Side-chain choices in a minibinder for a HIT domain protein

The target is a HIT domain-containing protein from Gammaproteobacteria. Its modelled binding site combines helical surfaces, where leucines lie among polar and charged residues, with nearby loops and an aspartate on a strand.

Target sequence: MTFTLHPRLAADSHWVGELSLCQVRLINDQRFPWLLLIPQRAHMTELHQLDSDDYIQLFTEIRQLAAPFQQLTQADKLNIATLGNMVPQLHLHLVARHPQDAAWPGPVWGHGQAEPYSDEDLTAQINLIRRQLPGLS

Starting binder, 63 residues: RTFKSAAESKAYRDKLLAKALALKRAGDSQGAFNIFKEIVEIAGNNGLTEAELRFMFRTRFPD

Co-folded model of the target and the binder:
Amino acid sequence: MTFTLHPRLAADSHWVGELSLCQVRLINDQRFPWLLLIPQRAHMTELHQLDSDDYIQLFTEIRQLAAPFQQLTQADKLNIATLGNMVPQLHLHLVARHPQDAAWPGPVWGHGQAEPYSDEDLTAQINLIRRQLPGLS
Amino acid sequence: RTFKSAAESKAYRDKLLAKALALKRAGDSQGAFNIFKEIVEIAGNNGLTEAELRFMFRTRFPD
């Protein structure tokens, strides 16, 4: 079966690049530097549905991006999670957090209203991510 | 500046972050930005343009 990105993920984020398994996207909310990693496998809604090799590869790719993303953003913490209550397609969140961000110490999910990037800031953020994070094509 | 370990480098960067935040809160945004540039260099994020550094600074230290 062919992988197709869920329309709501497409609407709420911008394409950044691809790794071997995951499509990588930037959530359109300038309040938080916030990536999605979406395993490009059809019909995946839960982590445990991935076969063993893909499960390992997903976490390898999360690890690959985590340290450089934390360094790039100067985040005090990364929040790494999967929820799926609104969009069931499997997607992993990688969120850069610090004590002065808009939601600290609470979660970003459901906090206030998203603040879209301007075109200029969107371009700058995507260019930074692509230059600083390894393996994005 | 050189460090004996990654932990020592991290500790120094954390102290600089606290100082930059204090300067920003005191209204000295240029002083905070100058410290932020040092933080980014220590973290190994080299080759950044002035515009990129300003964007990163604004994101990390919002008004």

Nothing here is measured in a lab: the structures and the effect of each mutation are all computed predictions. Each design mutates the best binder so far, called the parent, and is compared with it. Mutations carry forward only when they improve on the parent.

Does Arg60Gln, in helix 3, reduce the binder's predicted hold on the target?

Result: Yes, the predicted hold is reduced. The arginine forms a salt bridge with target Asp76 and hydrogen bonds with His98, Gln100 and the Gln74 backbone. With glutamine the binder cannot be placed reliably, perhaps because a shorter, neutral side chain cannot sustain that network.

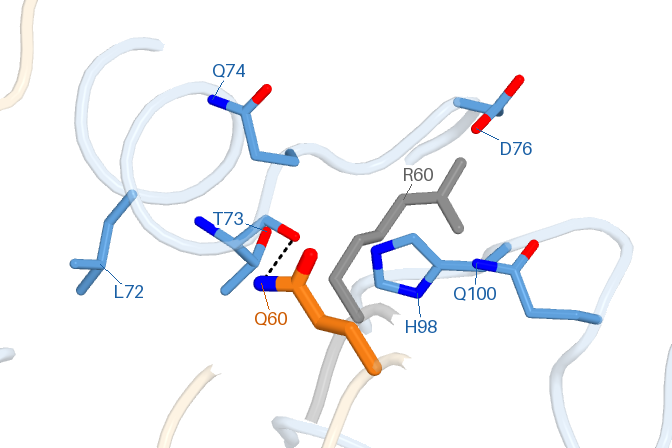
Arg60Gln, with the old side chain gray, the new one orange and target residues, including Gln74, Asp76 and His98, blue. The close-ups each come from a single predicted structure, whose polar contacts are dashed; the text counts only contacts that most of the models share.

Would you expect Phe55Arg, in helix 3, to loosen the hold?

Result: Yes, it is predicted to loosen. The phenylalanine ring lies against target Asp121, Ala124, Gln125 and Leu128. Arginine leaves the binding arrangement uncertain, suggesting that a flexible, charged chain covers this helical surface poorly.

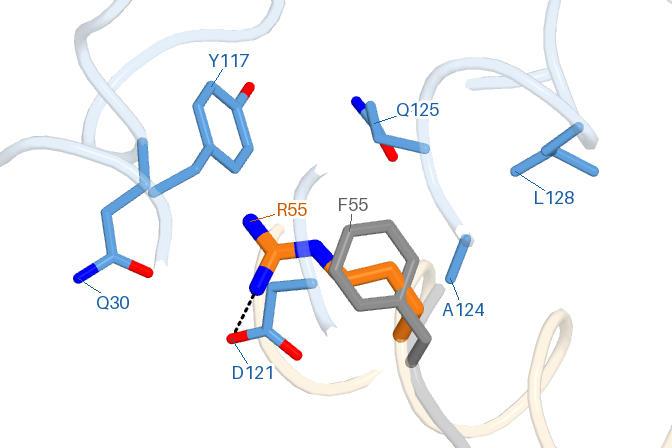
Phe55Arg beside target Asp121, Ala124, Gln125 and Leu128.

Does Val40Met, in helix 2, improve predicted binding?

Result: Yes, predicted binding goes up, and this design becomes the parent. Valine has no consistent target contact, whereas the longer methionine just reaches target Leu72 and Gln74. Binder Asn45 also gains a hydrogen bond to the target's Gln71 backbone, and binder Phe55 meets target Tyr117, so the benefit may be partly indirect.

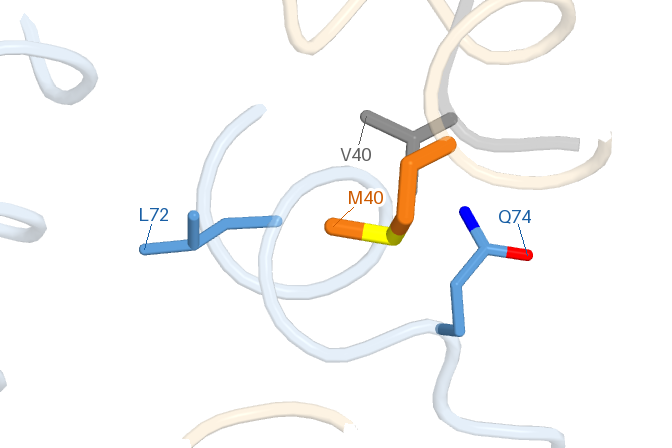
Val40Met beside target Leu72 and Gln74.

Does the loop mutation Asn45Gln give the target a stronger predicted partner?

Result: No, a weaker one is predicted. Asparagine's hydrogen bond to the target's Gln71 backbone gives way to contact with Leu72 and Gln132 and a hydrogen bond to the latter. Placing a polar amide against leucine may cost more than these contacts return.

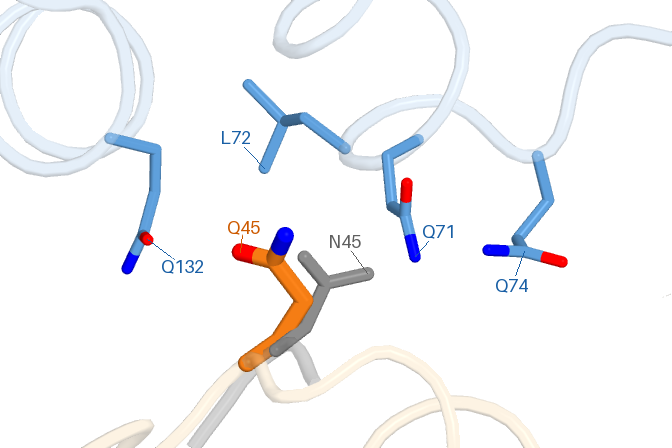
Asn45Gln near target Gln71, Leu72 and Gln132.

Following Glu52Asp, in helix 3, how does the binder compare with the parent?

Result: It is predicted to bind comparably. Although some contacts shift elsewhere, aspartate keeps both the salt bridge to target Arg131 and the contact with Leu128. Charge appears to matter more here than exact length.

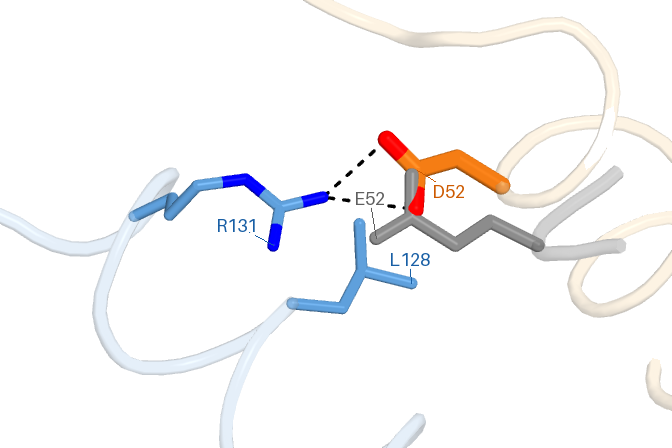
Glu52Asp beside target Leu128 and Arg131.

Is Glu52Gln expected to keep, gain or lose binding?

Result: It is expected to lose binding. Glutamine is about the size of glutamate and still rests on target Leu128, but cannot form the salt bridge with Arg131, the likely reason for the loss.

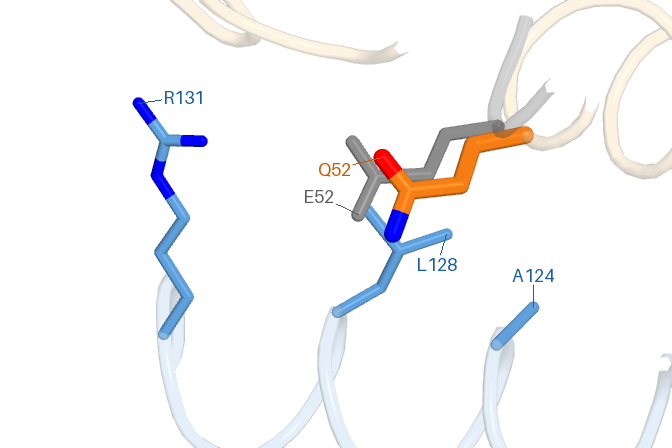
Glu52Gln with target Ala124, Leu128 and Arg131.

Does the loop mutation Leu48Lys reduce the predicted hold?

Result: Yes, the predicted hold is greatly reduced. Lysine retains leucine's contact with target Leu128 and even adds a hydrogen bond to Gln132. Its positive charge may be unwelcome near target Arg131.

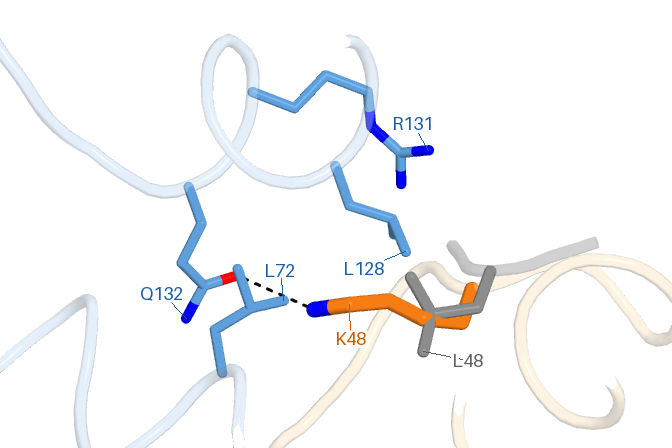
Leu48Lys near target Leu128, Arg131 and Gln132.

Would you expect Arg60Phe to loosen the hold?

Result: Yes, the modelled hold loosens. The ring still lies against target Gln74 and His98, but arginine's hydrogen bonds and salt bridge disappear. Binder Arg13 now pairs with target Asp76, apparently too little compensation, while binder Asp14 brings a like charge close to that same aspartate.

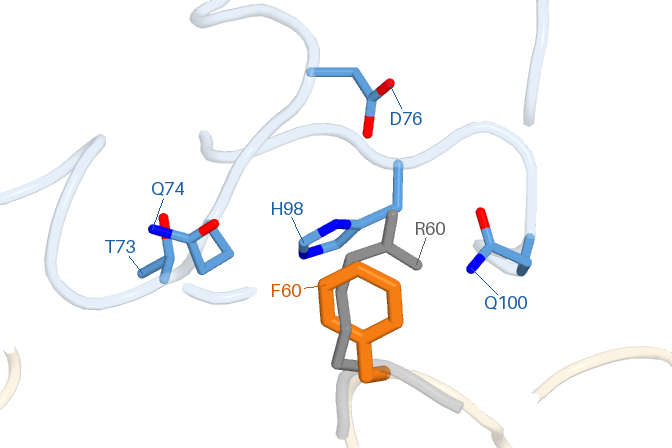
Arg60Phe with target Gln74, Asp76 and His98.

Does Glu52Ala improve predicted binding?

Result: No, predicted binding is far worse. Alanine still touches target Leu128 but loses the Arg131 salt bridge. It may fare worse than glutamine because it gives up most of the side chain as well as the charge.

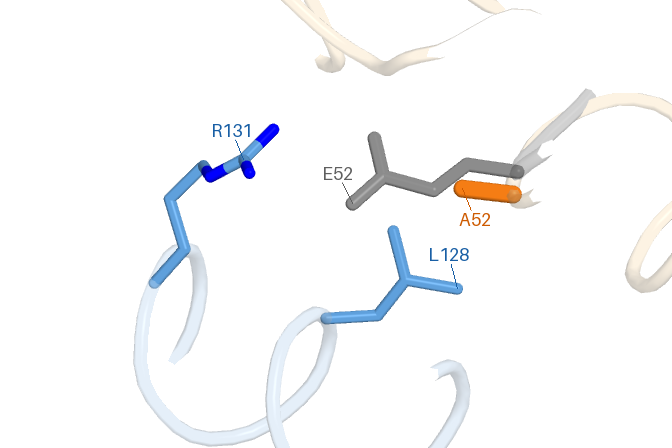
Glu52Ala beside target Leu128 and Arg131.

With Met40 now in the binder, does Phe55Arg make a stronger predicted partner?

Result: No, again a weaker one is predicted. Arginine touches target Asp121 and Ala124 and hydrogen-bonds to Gln125, but lacks the ring's contacts with Tyr117 and Leu128. Binder Arg58 also loses its salt bridge to target Asp121. The new polar contact seems a poor trade for nonpolar packing.

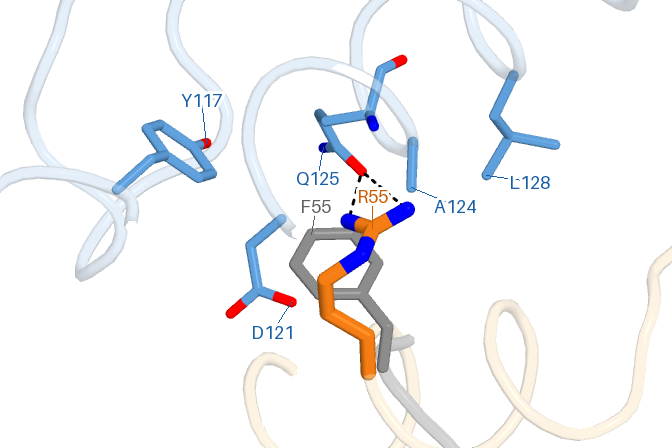
Phe55Arg with target Tyr117, Asp121, Gln125 and Leu128.

Following Met40Ala, how does the binder compare with the parent?

Result: It is predicted to bind far worse, with no dependable placement on the target. Alanine is probably too short to reach target Leu72 and Gln74, though methionine's light contacts there do not explain so large a drop.

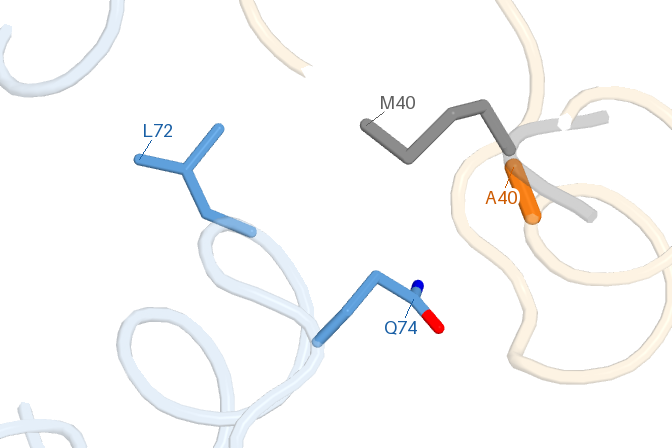
Met40Ala beside target Leu72 and Gln74.

Is Leu48Asn expected to keep, gain or lose binding?

Result: It is expected to keep it. Packing against target Leu128 is exchanged for a hydrogen bond to Arg131, apparently an even trade. This position tolerates a neutral polar residue better than it does lysine.

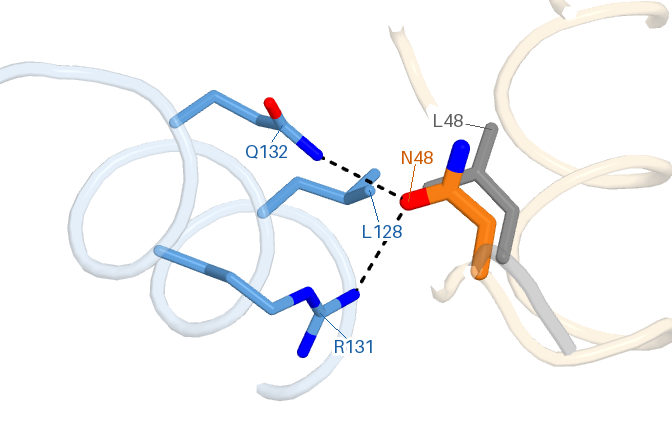
Leu48Asn near target Leu128, Arg131 and Gln132.

Does Leu21Gln, in helix 1, reduce the predicted hold?

Result: No, the predicted hold is about the same. Both side chains rest against target Gln100, suggesting that this contact does not require a nonpolar residue.

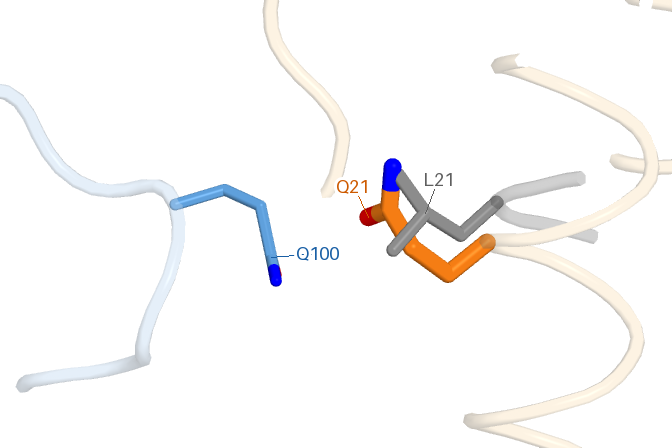
Leu21Gln beside target Gln100.

Would you expect Glu52Tyr to loosen the hold?

Result: Yes, it is predicted to loosen sharply, and no reliable complex emerges. Tyrosine removes the charge that pairs with target Arg131, and its bulky ring may fit poorly where glutamate meets Leu128.

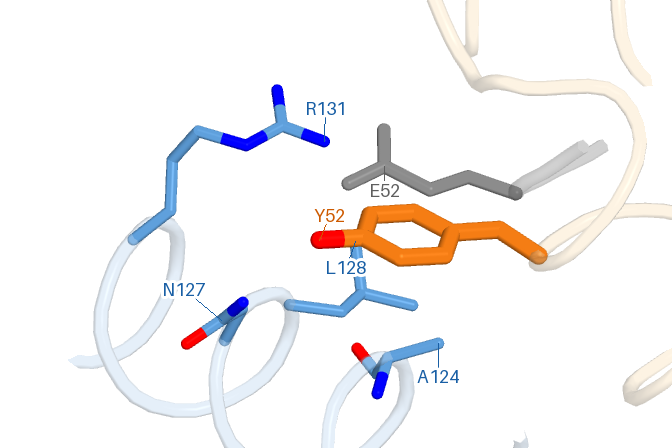
Glu52Tyr with target Asn127, Leu128 and Arg131.

Does Asn45Leu improve predicted binding?

Result: Yes, predicted binding rises, and Leu45 joins Met40 in the parent. Leucine gives up the hydrogen bond to the target's Gln71 backbone and settles against Leu72 and Gln132. Glutamine reaches the same pair yet ranks lower, so nonpolar character is the likely advantage.

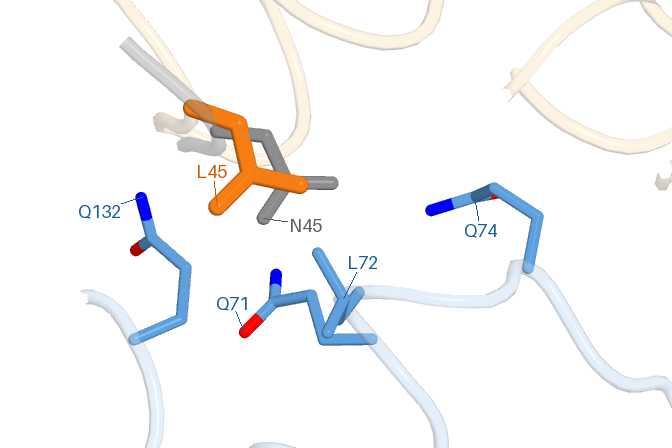
Asn45Leu near target Gln71, Leu72 and Gln132.

Does Met56Leu, in helix 3, give the target a stronger predicted partner?

Result: Yes, a stronger one is predicted, and the mutation carries forward. Both residues contact target Leu72 and Leu128, so that alone does not explain the gain. The less flexible leucine may fit more snugly, and binder Leu45 now also reaches target Gln71.

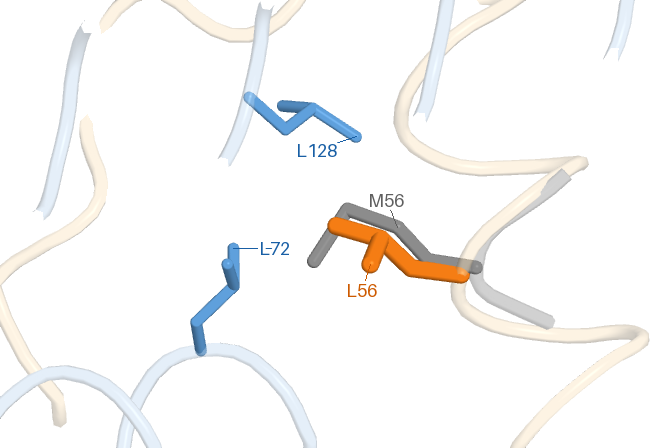
Met56Leu with target Leu72 and Leu128.

Following Ala43Gly, Leu48Asn and Arg60Glu together, how does the binder compare with the parent?

Result: It is predicted to bind far worse, and its position becomes uncertain. In the parent, Ala43 grazes target Gln71 and Gln74, and Leu48 also makes only light contacts. Glutamate in place of Arg60 could repel target Asp76, and glycine could destabilize binder helix 2, but the three effects cannot be separated.

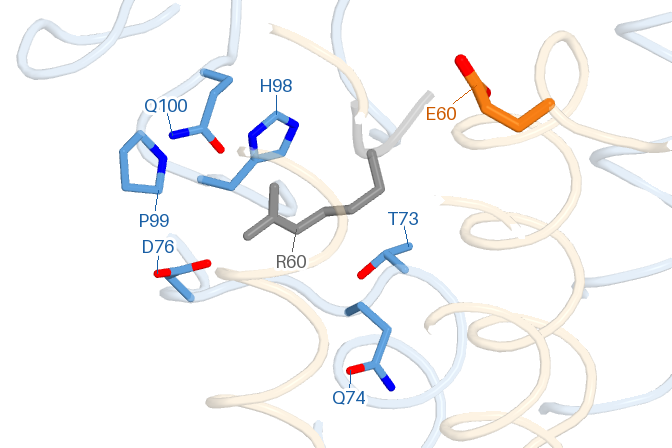
Arg60Glu laid onto the parent's pose, near target Gln74, Asp76 and His98.

Is a design combining Arg13Ser, Leu48Gln and Thr59Tyr expected to keep, gain or lose binding?

Result: It is expected to lose a great deal. Serine, in helix 1, drops arginine's faint contacts with target Gln71 and Gln74, while glutamine touches as lightly as leucine. Tyrosine, in helix 3, keeps threonine's contact with target Pro33 and adds interactions with Ala96 and His98. However, binder Phe55 loses target Ala124 and Leu128, which may outweigh these additions. No single mutation can be blamed.

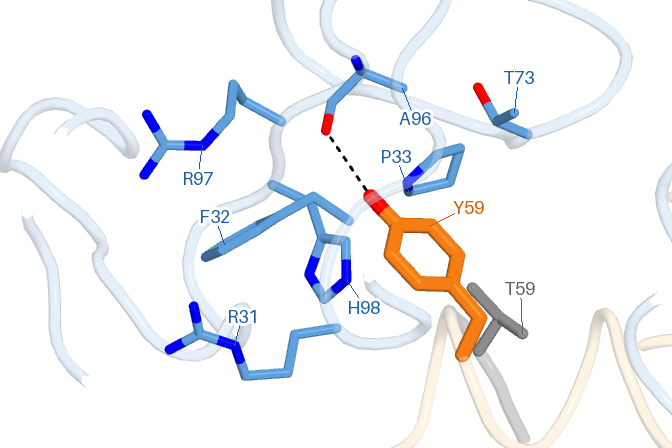
Thr59Tyr near target Pro33, Ala96 and His98.

Do the loop mutations Leu45Val, Gly47Asp and Leu48Val together improve predicted binding?

Result: Yes, predicted binding goes up, and all three are kept. Binder Val45 retains target Leu72 and Gln132 but loses Gln71. Where the parent's contacts are faint, binder Asp47 uses its backbone to hydrogen-bond with target Arg131, and binder Val48 sits against target Leu128. Binder Met40 and Ala43 also pack against target Leu72 and Gln71, respectively. The loop may seat better as a whole, though no mutation's share is isolated.

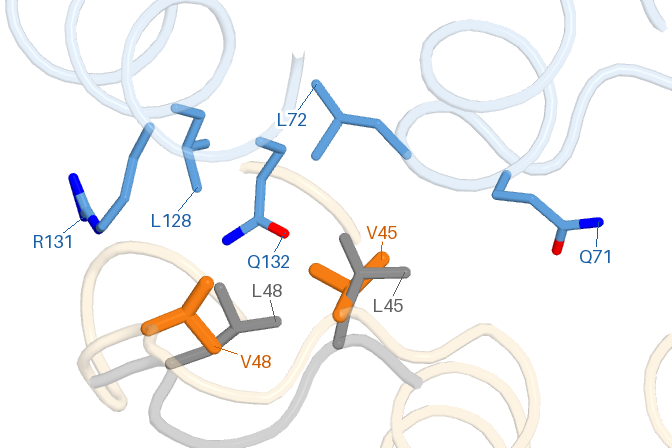
Leu45Val and Leu48Val with target Leu72, Leu128, Arg131 and Gln132.

This last design is the best overall and is predicted to bind far better than the start. It carries Val40Met, Asn45Val, Gly47Asp, Leu48Val and Met56Leu.

Final binder: RTFKSAAESKAYRDKLLAKALALKRAGDSQGAFNIFKEIMEIAGVNDVTEAELRFLFRTRFPD

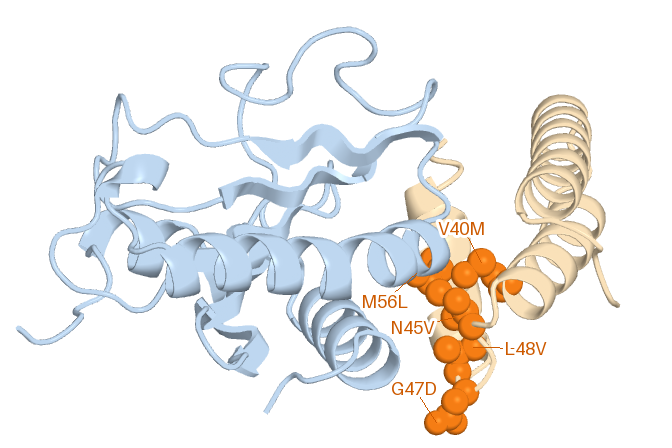
The final complex, with the target pale blue, the binder pale orange and side chains that differ from the start as orange spheres.

The predictions favor three anchors on binder helix 3: arginine at 60 for target Asp76 and its polar neighbors, an acidic residue at 52 for target Arg131, and phenylalanine at 55 across target Ala124 and Leu128. Around target Leu72 they favor nonpolar binder side chains: methionine at 40, leucine at 56, and at 45 either leucine or, together with Asp47 and Val48, valine. Binder positions 21 and 48 tolerate glutamine and asparagine, respectively.

The predictions disfavor removing the charge at binder position 52 or 60, placing arginine at 55 or lysine at 48, using glutamine at 45, and shrinking 40 to alanine. An added hydrogen bond does not by itself signal better predicted binding, especially when it comes at the expense of these anchors.